# Substitutions in an antibody Fv facing a DUF7344 protein

A lysine projects from a helix of our target, a DUF7344 domain-containing protein from Halobacteria, between an acidic patch and a stretch of aromatic residues. Our binder is an antibody Fv. Every structure here, and every gain, loss or tie in binding, is computed rather than measured.

Target: MMENVTHEDEDNQLSNDVLFDVLSHERRRFALYCLKRYQTPISLVDLADEVARLEYDAETPLQVSGEDVKEIYLHLYHSHIPRMEEANLLKYSQENDTVYLKSDISDLKPGKFI

Starting design: VH: EVQLVQSGAEVKKPGASVKVSCKASGYTSTIRFMYWVRQAPGQGLEWIGEIFPQRGYTNFNEKFKSRATLTVDTSTSTAYLELSSLRSEDTAVYYCARGFSMGYWGQGTLVTVSS VL: DIQMTQSPSSLSASVGDRVTITCKASQNVGKALAWFQQKPGKAPKGLIYSGDRLESGVPSRFSGSGSGTDFTLTISSLQPEDFATYYCQQGYGNPWTFGQGTKVEIK

In silico complex, binder last:
């Protein structure tokens, strides 16, 4: 990949203040973790299953009730995913119900948050 | 573009059952959430229920729970609503809709229940 | 059930007018509120989801606002194709419920 790292690529820039604010919510931290681990695109339904597994400390997503997963999906859909998209961490395809992690975010190191 | 194509109009007698189909096609035909809504002539919209086949999950408006069945045939990307013990008050246009916000709707299926 | 009350039930407006429709939920639905447009003989069409997010392909003259119990749909400059019935819908509680509708007619 040719490095097009110019400071003019504003669509891919993420300030530490914005990232800290997004990561202040545990469900958003679990969502981001899953997005990095499972490579995107991933359906929001599959993301909700994995977030549910992490939140409930379950062995598999199927050990979490469908009603509990739907509640997690509801909050991801209406609140967390929009918040993370506004922060330029991801893109959400409404038509396909899929989430795409922004490629420059996948390379972020923890030290960049200071 | 995602499209939802529903089966044709039906006329039924009280006490019968009806099965409405809804075929998904387009960029992704995978059915994740499918919703069913009805509209009686000249009236507003009434949510019937939802199906999430990946989890084997269905949920219904309590009004329909005893009479409605939702299924998905994943091999044909087709969702079905079956409503039994029909009454004249069940006369309505029945819609399928997909997406968690119900952003995409089928064209509707008129079911007429008359004695 | 969560009751959704729209205001007004109907209105008459001219092309170019700013139109505002309100929707009140009987309990807090967060941002789980959508708006739909329906023309006679047609399926509803999604306009707004999650309170204020525009569906794909919907003109920017449509906007939504609100959270919790009070929501507003705004059409900034009414066009001839906007004469329709508008419904709000909560997607928080079971069952999902719709407002009674607001008919927008040409003056």
């Amino acid at each position: 990949m040719m490095e097009n790292v110019t400071h003019e690529d504003e669509d891919n820039q993420l300030s530490n203040d914005v990232l800290f604010d997004v990561l202040s919510h545990e469900r958003r931290r679990f969502a981001l973790y899953c997005l990095k681990r499972y490579q995107t695109p991933i359906s929001l339904v599959d993301l909700a299953d994995e977030v549910a597994r992490l939140e409930y400390d379950a062995e598999t997503p199927l050990q979490v009730s469908g009603e509990d997963v739907k509640e997690i999906y509801l909050h991801l859909y209406h609140s967390h995913i929009p918040r993370m998209e506004e922060a330029n961490l991801l893109k959400y395809s409404q038509e396909n119900d899929t989430v795409y992690l922004k490629s420059d975010i996948s390379d972020l190191k923890p030290g960049k948050f200071i | 573009e995602v499209q939802l194509v529903q089966s044709g109009a039906e006329v039924k007698k009280p006490g019968a059952s009806v099965k409405v189909s809804c075929k998904a096609s387009g960029y992704t035909s995978t059915i994740r959430f499918m919703y069913w809504v009805r509209q009686a002539p000249g009236q507003g919209l009434e949510w019937i229920g939802e199906i999430f086949p990946q989890r084997g999950y269905t949920n219904f408006n309590e009004k329909f729970k005893s009479r409605a069945t939702l299924t998905v045939d994943t091999s044909t990307s087709t969702a079905y609503l079956e409503l039994s013990s029909l009454r004249s008050e069940d006369t309505a246009v029945y819609y399928c809709a997909r997406g968690f916000s119900m952003g995409y709707w089928g064209q509707g299926t008129l079911v007429t229940v008359s004695s | 059930d969560i009751q959704m009350t729209q205001s007004p039930s109907s209105l008459s407006a001219s092309v170019g007018d700013r139109v505002t429709i309100t929707c009140k939920a009987s309990q807090n639905v967060g941002k789980a509120l959508a708006w739909f447009q329906q023309k006679p003989g047609k399926a509803p069409k999604g306009l707004i989801y999650s309170g204020d997010r525009l569906e794909s392909g919907v003109p920017s003259r449509f906007s939504g606002s609100g959270s919790g119990t009070d929501f507003t749909l705004t059409i900034s400059s009414l066009q001839p194709e906007d004469f329709a019935t508008y419904y709000c819908q909560q997607g928080y509680g079971n069952p999902w419920t719709f407002g009674q509708g607001t008919k927008v007619e040409i003056k």

Numbering is sequential along each chain. Binder residues are marked VH or VL, and unmarked residues are the target's. Each design is compared with the working design, the best so far.

## Design 1: VH F52R

Does F52R, in CDR-H2, improve binding?

Result: No, predicted binding is far worse. VH Phe52 packs against helical Val45, whereas the arginine variant cannot be placed reliably on the target. Losing that nonpolar contact may be costly in this setting. We keep the starting design.

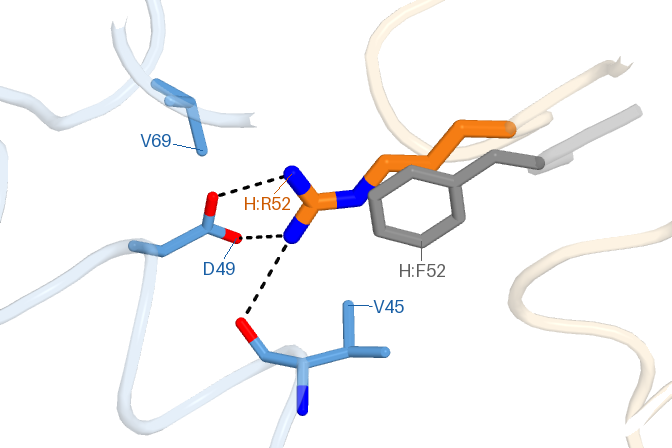
VH F52R near Val45, Asp49 and Val69, with the old side chain gray, the new one orange and target residues blue. Throughout, dashed lines are the polar contacts of just the one model drawn; the description keeps to bonds found in a majority of the models.

## Design 2: VL G91Y

What consequence does G91Y, in CDR-L3, have for binding?

Result: Predicted binding becomes much weaker. VL Gly91 just grazes Leu74 and His78, and tyrosine leaves the complex without a dependable model. There may be no room for a ring, so glycine stays.

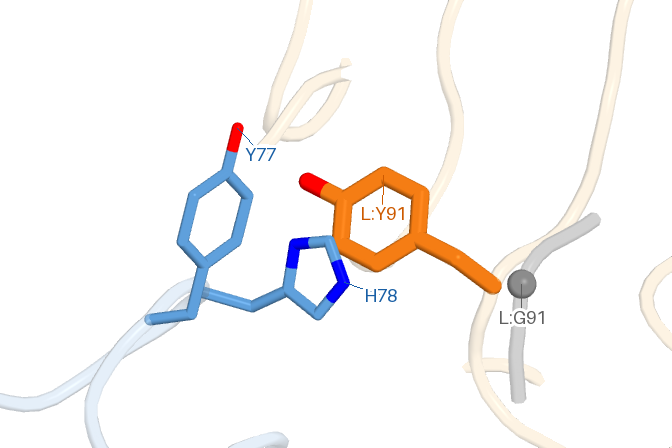
VL G91Y laid onto the earlier design's pose, near Tyr77 and His78.

## Design 3: VL A32K

Does A32K, in CDR-L1, favour binding or disfavour it?

Result: The prediction strongly disfavours it. VL Ala32 rests against His78; with lysine, no trustworthy arrangement emerges. A long, charged side chain probably fits poorly where a methyl group suffices. Alanine stays.

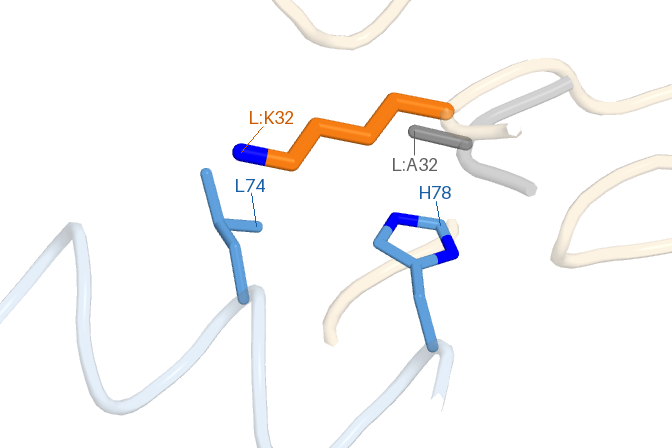
VL A32K beside Leu74 and His78.

## Design 4: VH F100P

How would you characterise the outcome of F100P, in CDR-H3?

Result: Improved binding is predicted. VH Phe100 lies against Lys70, Tyr73, Leu74, Tyr77 and His78. Proline keeps only the two tyrosines and adds Asp97. Its compact ring may stiffen the loop and let neighbours settle differently.

Indeed, VH Arg32 gains a salt bridge to Asp46, VH Phe33 reaches Lys70, and VH Arg55 trades packing on Leu62 for Val64. Meanwhile, VH Gln54 loses its hydrogen bonds to Asp46 and Asp49. This becomes the working design.

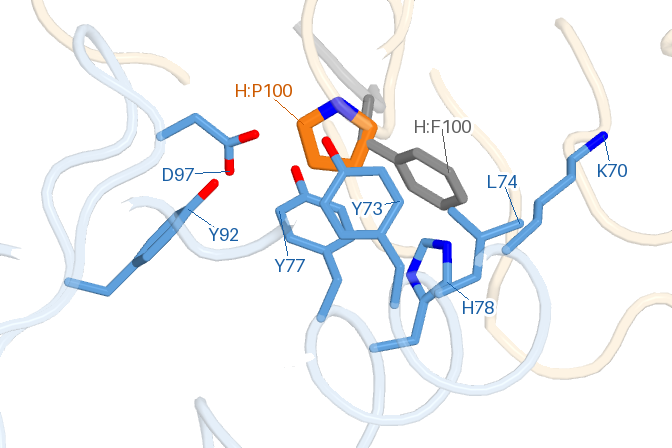
VH F100P among Lys70, Tyr73, Leu74, Tyr77, His78, Tyr92 and Asp97.

## Design 5: VH F52R

With VH Pro100 in place, does F52R improve binding?

Result: Yes, the prediction improves. VH Phe52 here touches Val45 and Val69. Arginine retains Val45 and forms salt bridges to Asp46 and Asp49, while VH Arg55 regains Leu62 and stops packing on Val64 and Gly66.

Why the reversal from Design 1? The only difference is VH Pro100, which may reposition the interface or free the aspartates from VH Gln54. The working design now carries both substitutions.

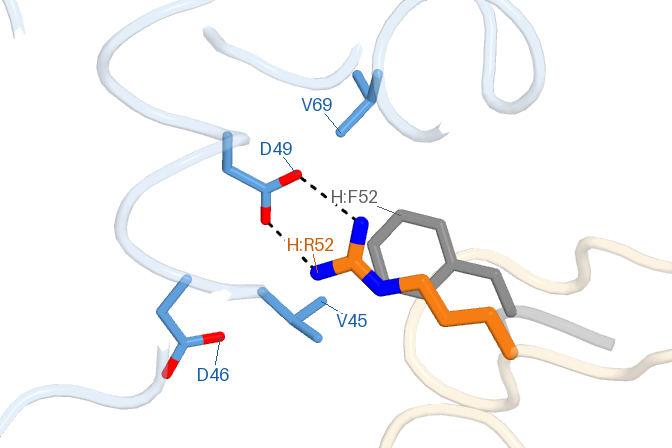
VH F52R with Val45, Asp46, Asp49 and Val69.

## Design 6: VH Y57K

What does Y57K, in CDR-H2, do to binding?

Result: Modelled binding becomes much weaker. VH Tyr57 covers Gly66 and Glu67. Lysine might seem a natural partner for the glutamate, but it holds no lasting contact, although VH Arg55 picks up Val69. A flat ring apparently suits this helix surface better, and we retain it.

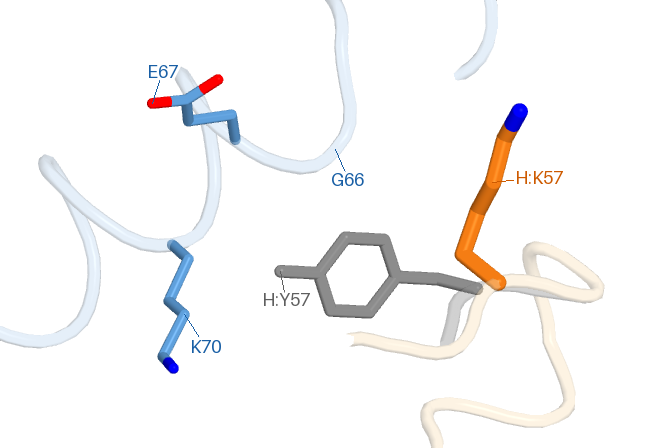
VH Y57K near Gly66, Glu67 and Lys70.

## Design 7: VH R32S

Does R32S, in CDR-H1, favour binding or disfavour it?

Result: Neither, the prediction suggests. VH Arg32 hydrogen-bonds to Ser43, packs on Ser43 and Val45, and pairs with Asp46. Serine keeps only Val45, while VL Tyr49 gains a hydrogen bond to Gln94. Perhaps the salt bridge is dispensable because VH Arg52 also engages Asp46. The working design is unchanged.

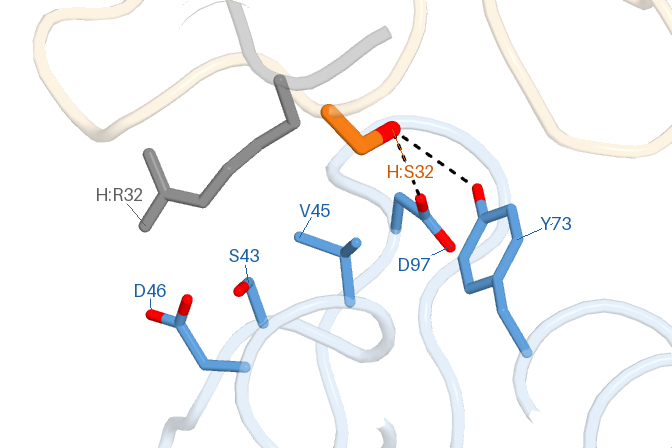
VH R32S with Ser43, Val45, Asp46, Tyr73 and Asp97.

## Design 8: VH Q54E

What is the binding outcome of Q54E, in CDR-H2?

Result: Predicted binding is essentially unchanged. VH Gln54 now only brushes Asp46, and glutamate only brushes Val45. So little contact may explain why a negative charge is tolerated near the acidic patch. Glutamine stays.

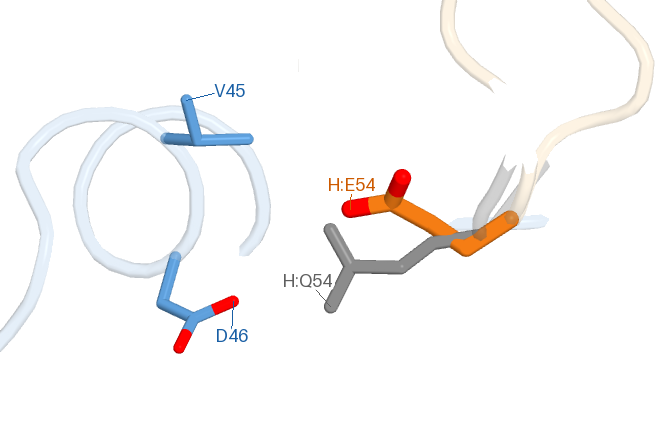
VH Q54E beside Val45 and Asp46.

## Design 9: VL G91W

Does G91W, in CDR-L3, improve binding?

Result: No, it makes predicted binding far worse. VL Gly91 scarcely meets Leu74, while tryptophan packs on both Leu74 and His78. VL Ser50 gains packing on His78 and VL Tyr49 bonds to Gln94, but VL Ala32 loses His78. Together with Design 2, this suggests crowding despite the added contacts. We keep glycine.

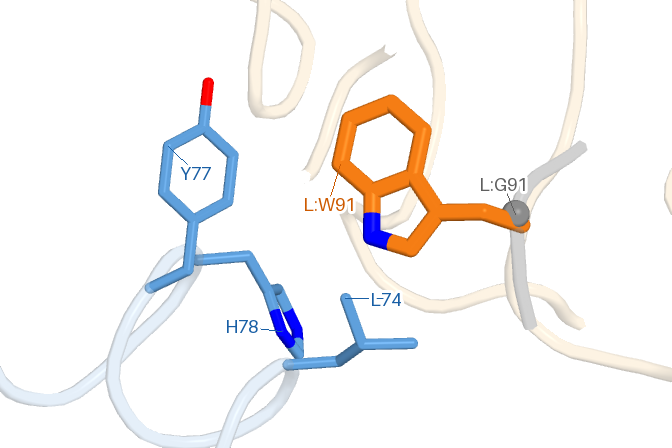
VL G91W with Leu74, Tyr77 and His78.

## Design 10: VH R55Q

What consequence does R55Q, in CDR-H2, have?

Result: Binding is predicted to weaken sharply. VH Arg55 forms a salt bridge with Asp49, hydrogen-bonds to the backbones of Pro61 and Val64, and packs on Leu62. The glutamine variant yields no convincing complex. Shorter and neutral, glutamine probably cannot tie these groups together, so arginine remains.

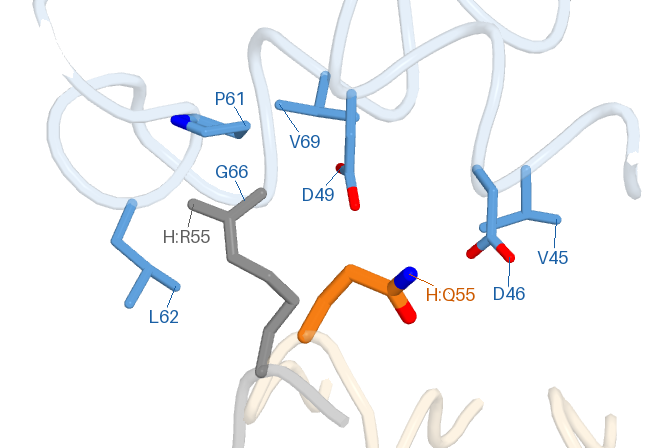
VH R55Q laid onto the earlier design's pose, near Val45, Asp46, Asp49, Pro61, Leu62, Gly66 and Val69.

## Design 11: VL N94Y

Does N94Y, in CDR-L3, help binding or hinder it?

Result: Neither, it seems from the model. VL Asn94 has no persistent target contact. Tyrosine hydrogen-bonds to Lys70, as VH Tyr35 now does too, while VH Glu50 loses its packing there. These changes may offset each other, and asparagine stays.

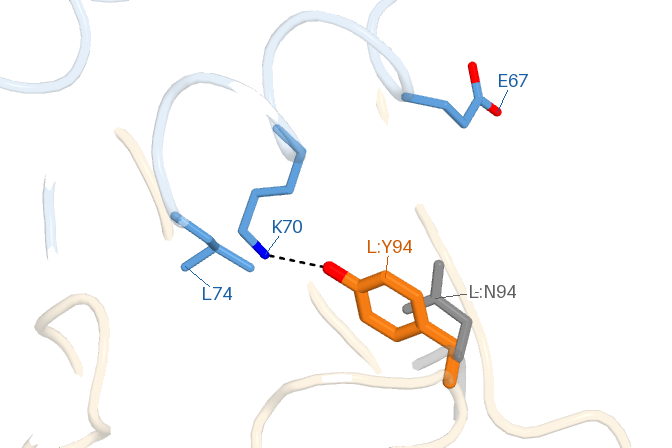
VL N94Y near Glu67, Lys70 and Leu74.

## Design 12: VH S101G

How would you characterise the outcome of S101G, in CDR-H3?

Result: Severely impaired binding is predicted. VH Ser101 hydrogen-bonds to Tyr77 and packs against it; glycine hardly reaches it. Removing the side chain probably costs an anchor and may loosen the loop. We keep serine.

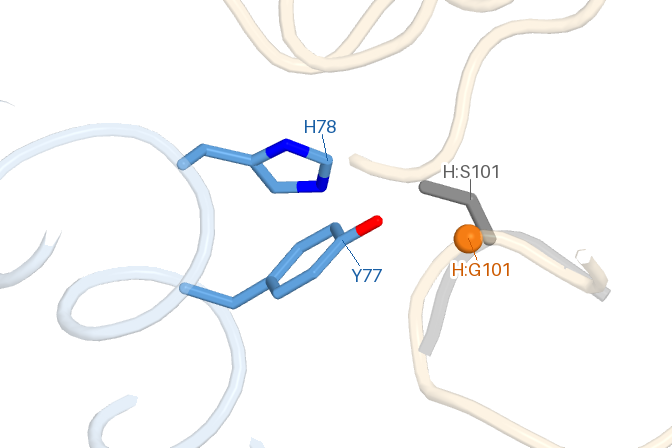
VH S101G beside Tyr77 and His78.

## Design 13: VH R98K

Does R98K, in CDR-H3, improve binding?

Result: No, predicted binding is worse. VH Arg98 only skims Glu95, and lysine makes no stable contact. So faint an interaction does not explain the decline, though arginine may support the loop's shape. It stays.

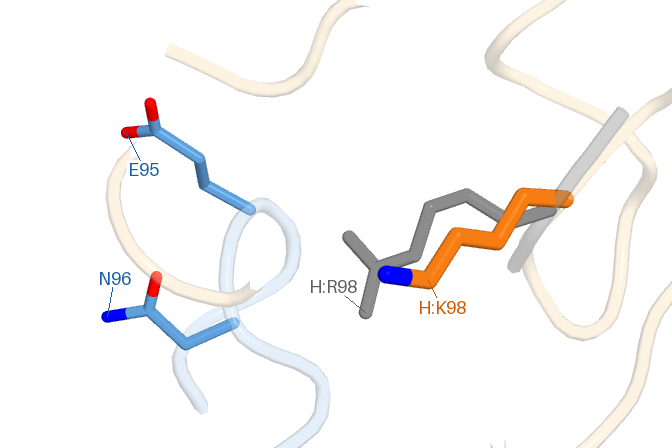
VH R98K near Glu95 and Asn96.

## Design 14: VL S50L

What does S50L, in CDR-L2, mean for binding?

Result: Computed binding becomes much weaker. VL Ser50 hydrogen-bonds to His78. Leucine instead packs on Tyr77 and His78, and VL Tyr49 loses its contact with Tyr77. Nonpolar bulk seems a poor exchange for a well-placed hydroxyl, so serine remains.

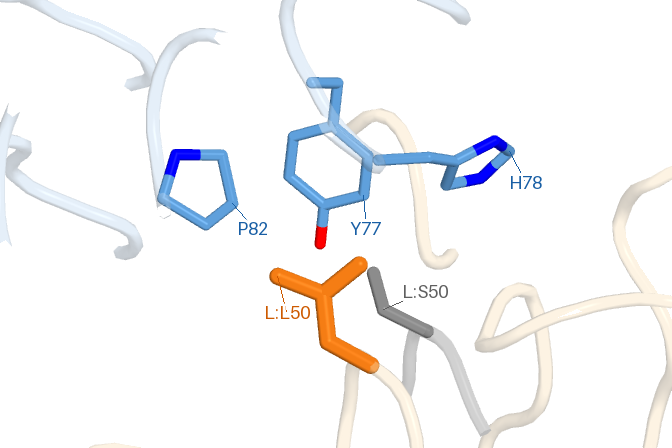
VL S50L with Tyr77, His78 and Pro82.

## Design 15: VL N94S

Does N94S, in CDR-L3, favour binding or disfavour it?

Result: Neither, by prediction. Like VL Asn94, serine forms no sustained target contact. Alongside Design 11, this suggests a tolerant position at the interface's edge. The working design stands.

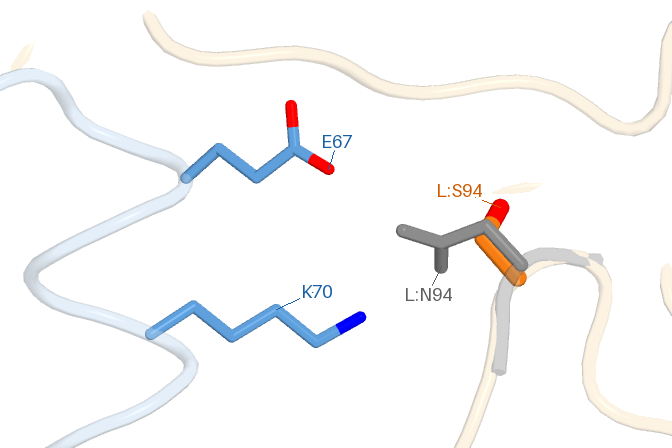
VL N94S near Glu67 and Lys70.

## Design 16: VL W96Y

What is the binding outcome of W96Y, in CDR-L3?

Result: Greatly impaired binding is predicted. VL Trp96 packs on Lys70 and Leu74, while the tyrosine variant's placement is uncertain. The smaller ring may fail to fill the space against this helix. Tryptophan stays.

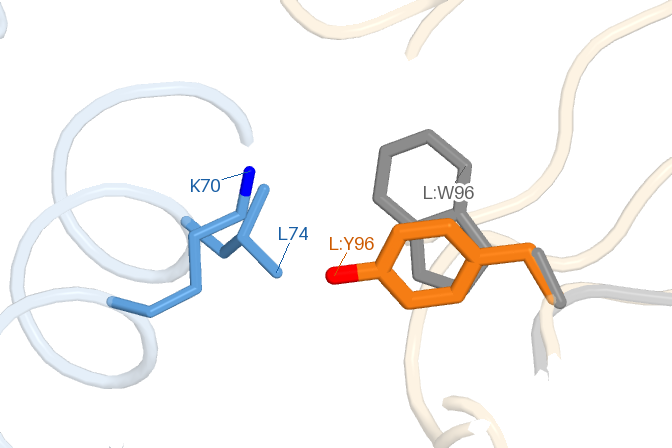
VL W96Y beside Lys70 and Leu74.

## What the target wants

The best is Design 5, carrying VH F100P and VH F52R. Its interface is confidently modelled, and it is predicted to bind far better than the start.

Final design: VH: EVQLVQSGAEVKKPGASVKVSCKASGYTSTIRFMYWVRQAPGQGLEWIGEIRPQRGYTNFNEKFKSRATLTVDTSTSTAYLELSSLRSEDTAVYYCARGPSMGYWGQGTLVTVSS VL: DIQMTQSPSSLSASVGDRVTITCKASQNVGKALAWFQQKPGKAPKGLIYSGDRLESGVPSRFSGSGSGTDFTLTISSLQPEDFATYYCQQGYGNPWTFGQGTKVEIK

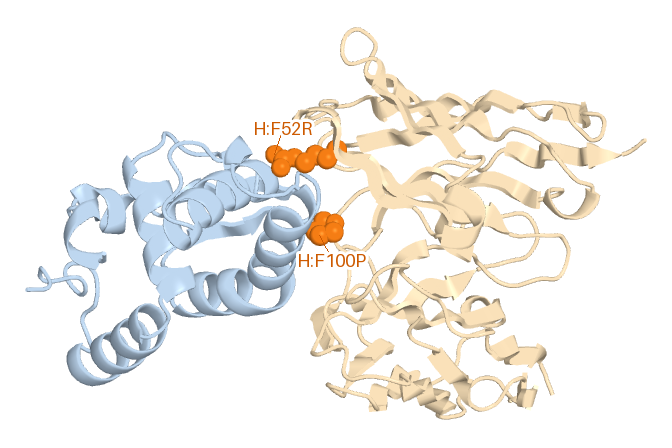
The final complex, with the target pale blue, the binder pale orange and side chains that differ from the start as orange spheres.

At the acidic patch, the predictions favour VH Arg55 for Asp49 and the nearby backbone, and VH Arg52 for Asp46 and Asp49, the latter only with VH Pro100 present.

Along the helix bearing Lys70, they favour broad rings at one end and compact residues at the other. VH Tyr57 covers Gly66 and Glu67, and VL Trp96 covers Lys70 and Leu74. VH Pro100 fits against Tyr73 and Tyr77, while VH Ser101 and VL Ser50 hydrogen-bond to Tyr77 and His78, respectively. VH Phe33 and VH Glu50 also engage Lys70, but were never varied.

VH positions 32 and 54 and VL position 94 tolerate the substitutions tried. The predictions argue against lysine in place of VH Tyr57 or VH Arg98 and, most consistently, against added bulk near His78 at VL positions 32, 50 and 91.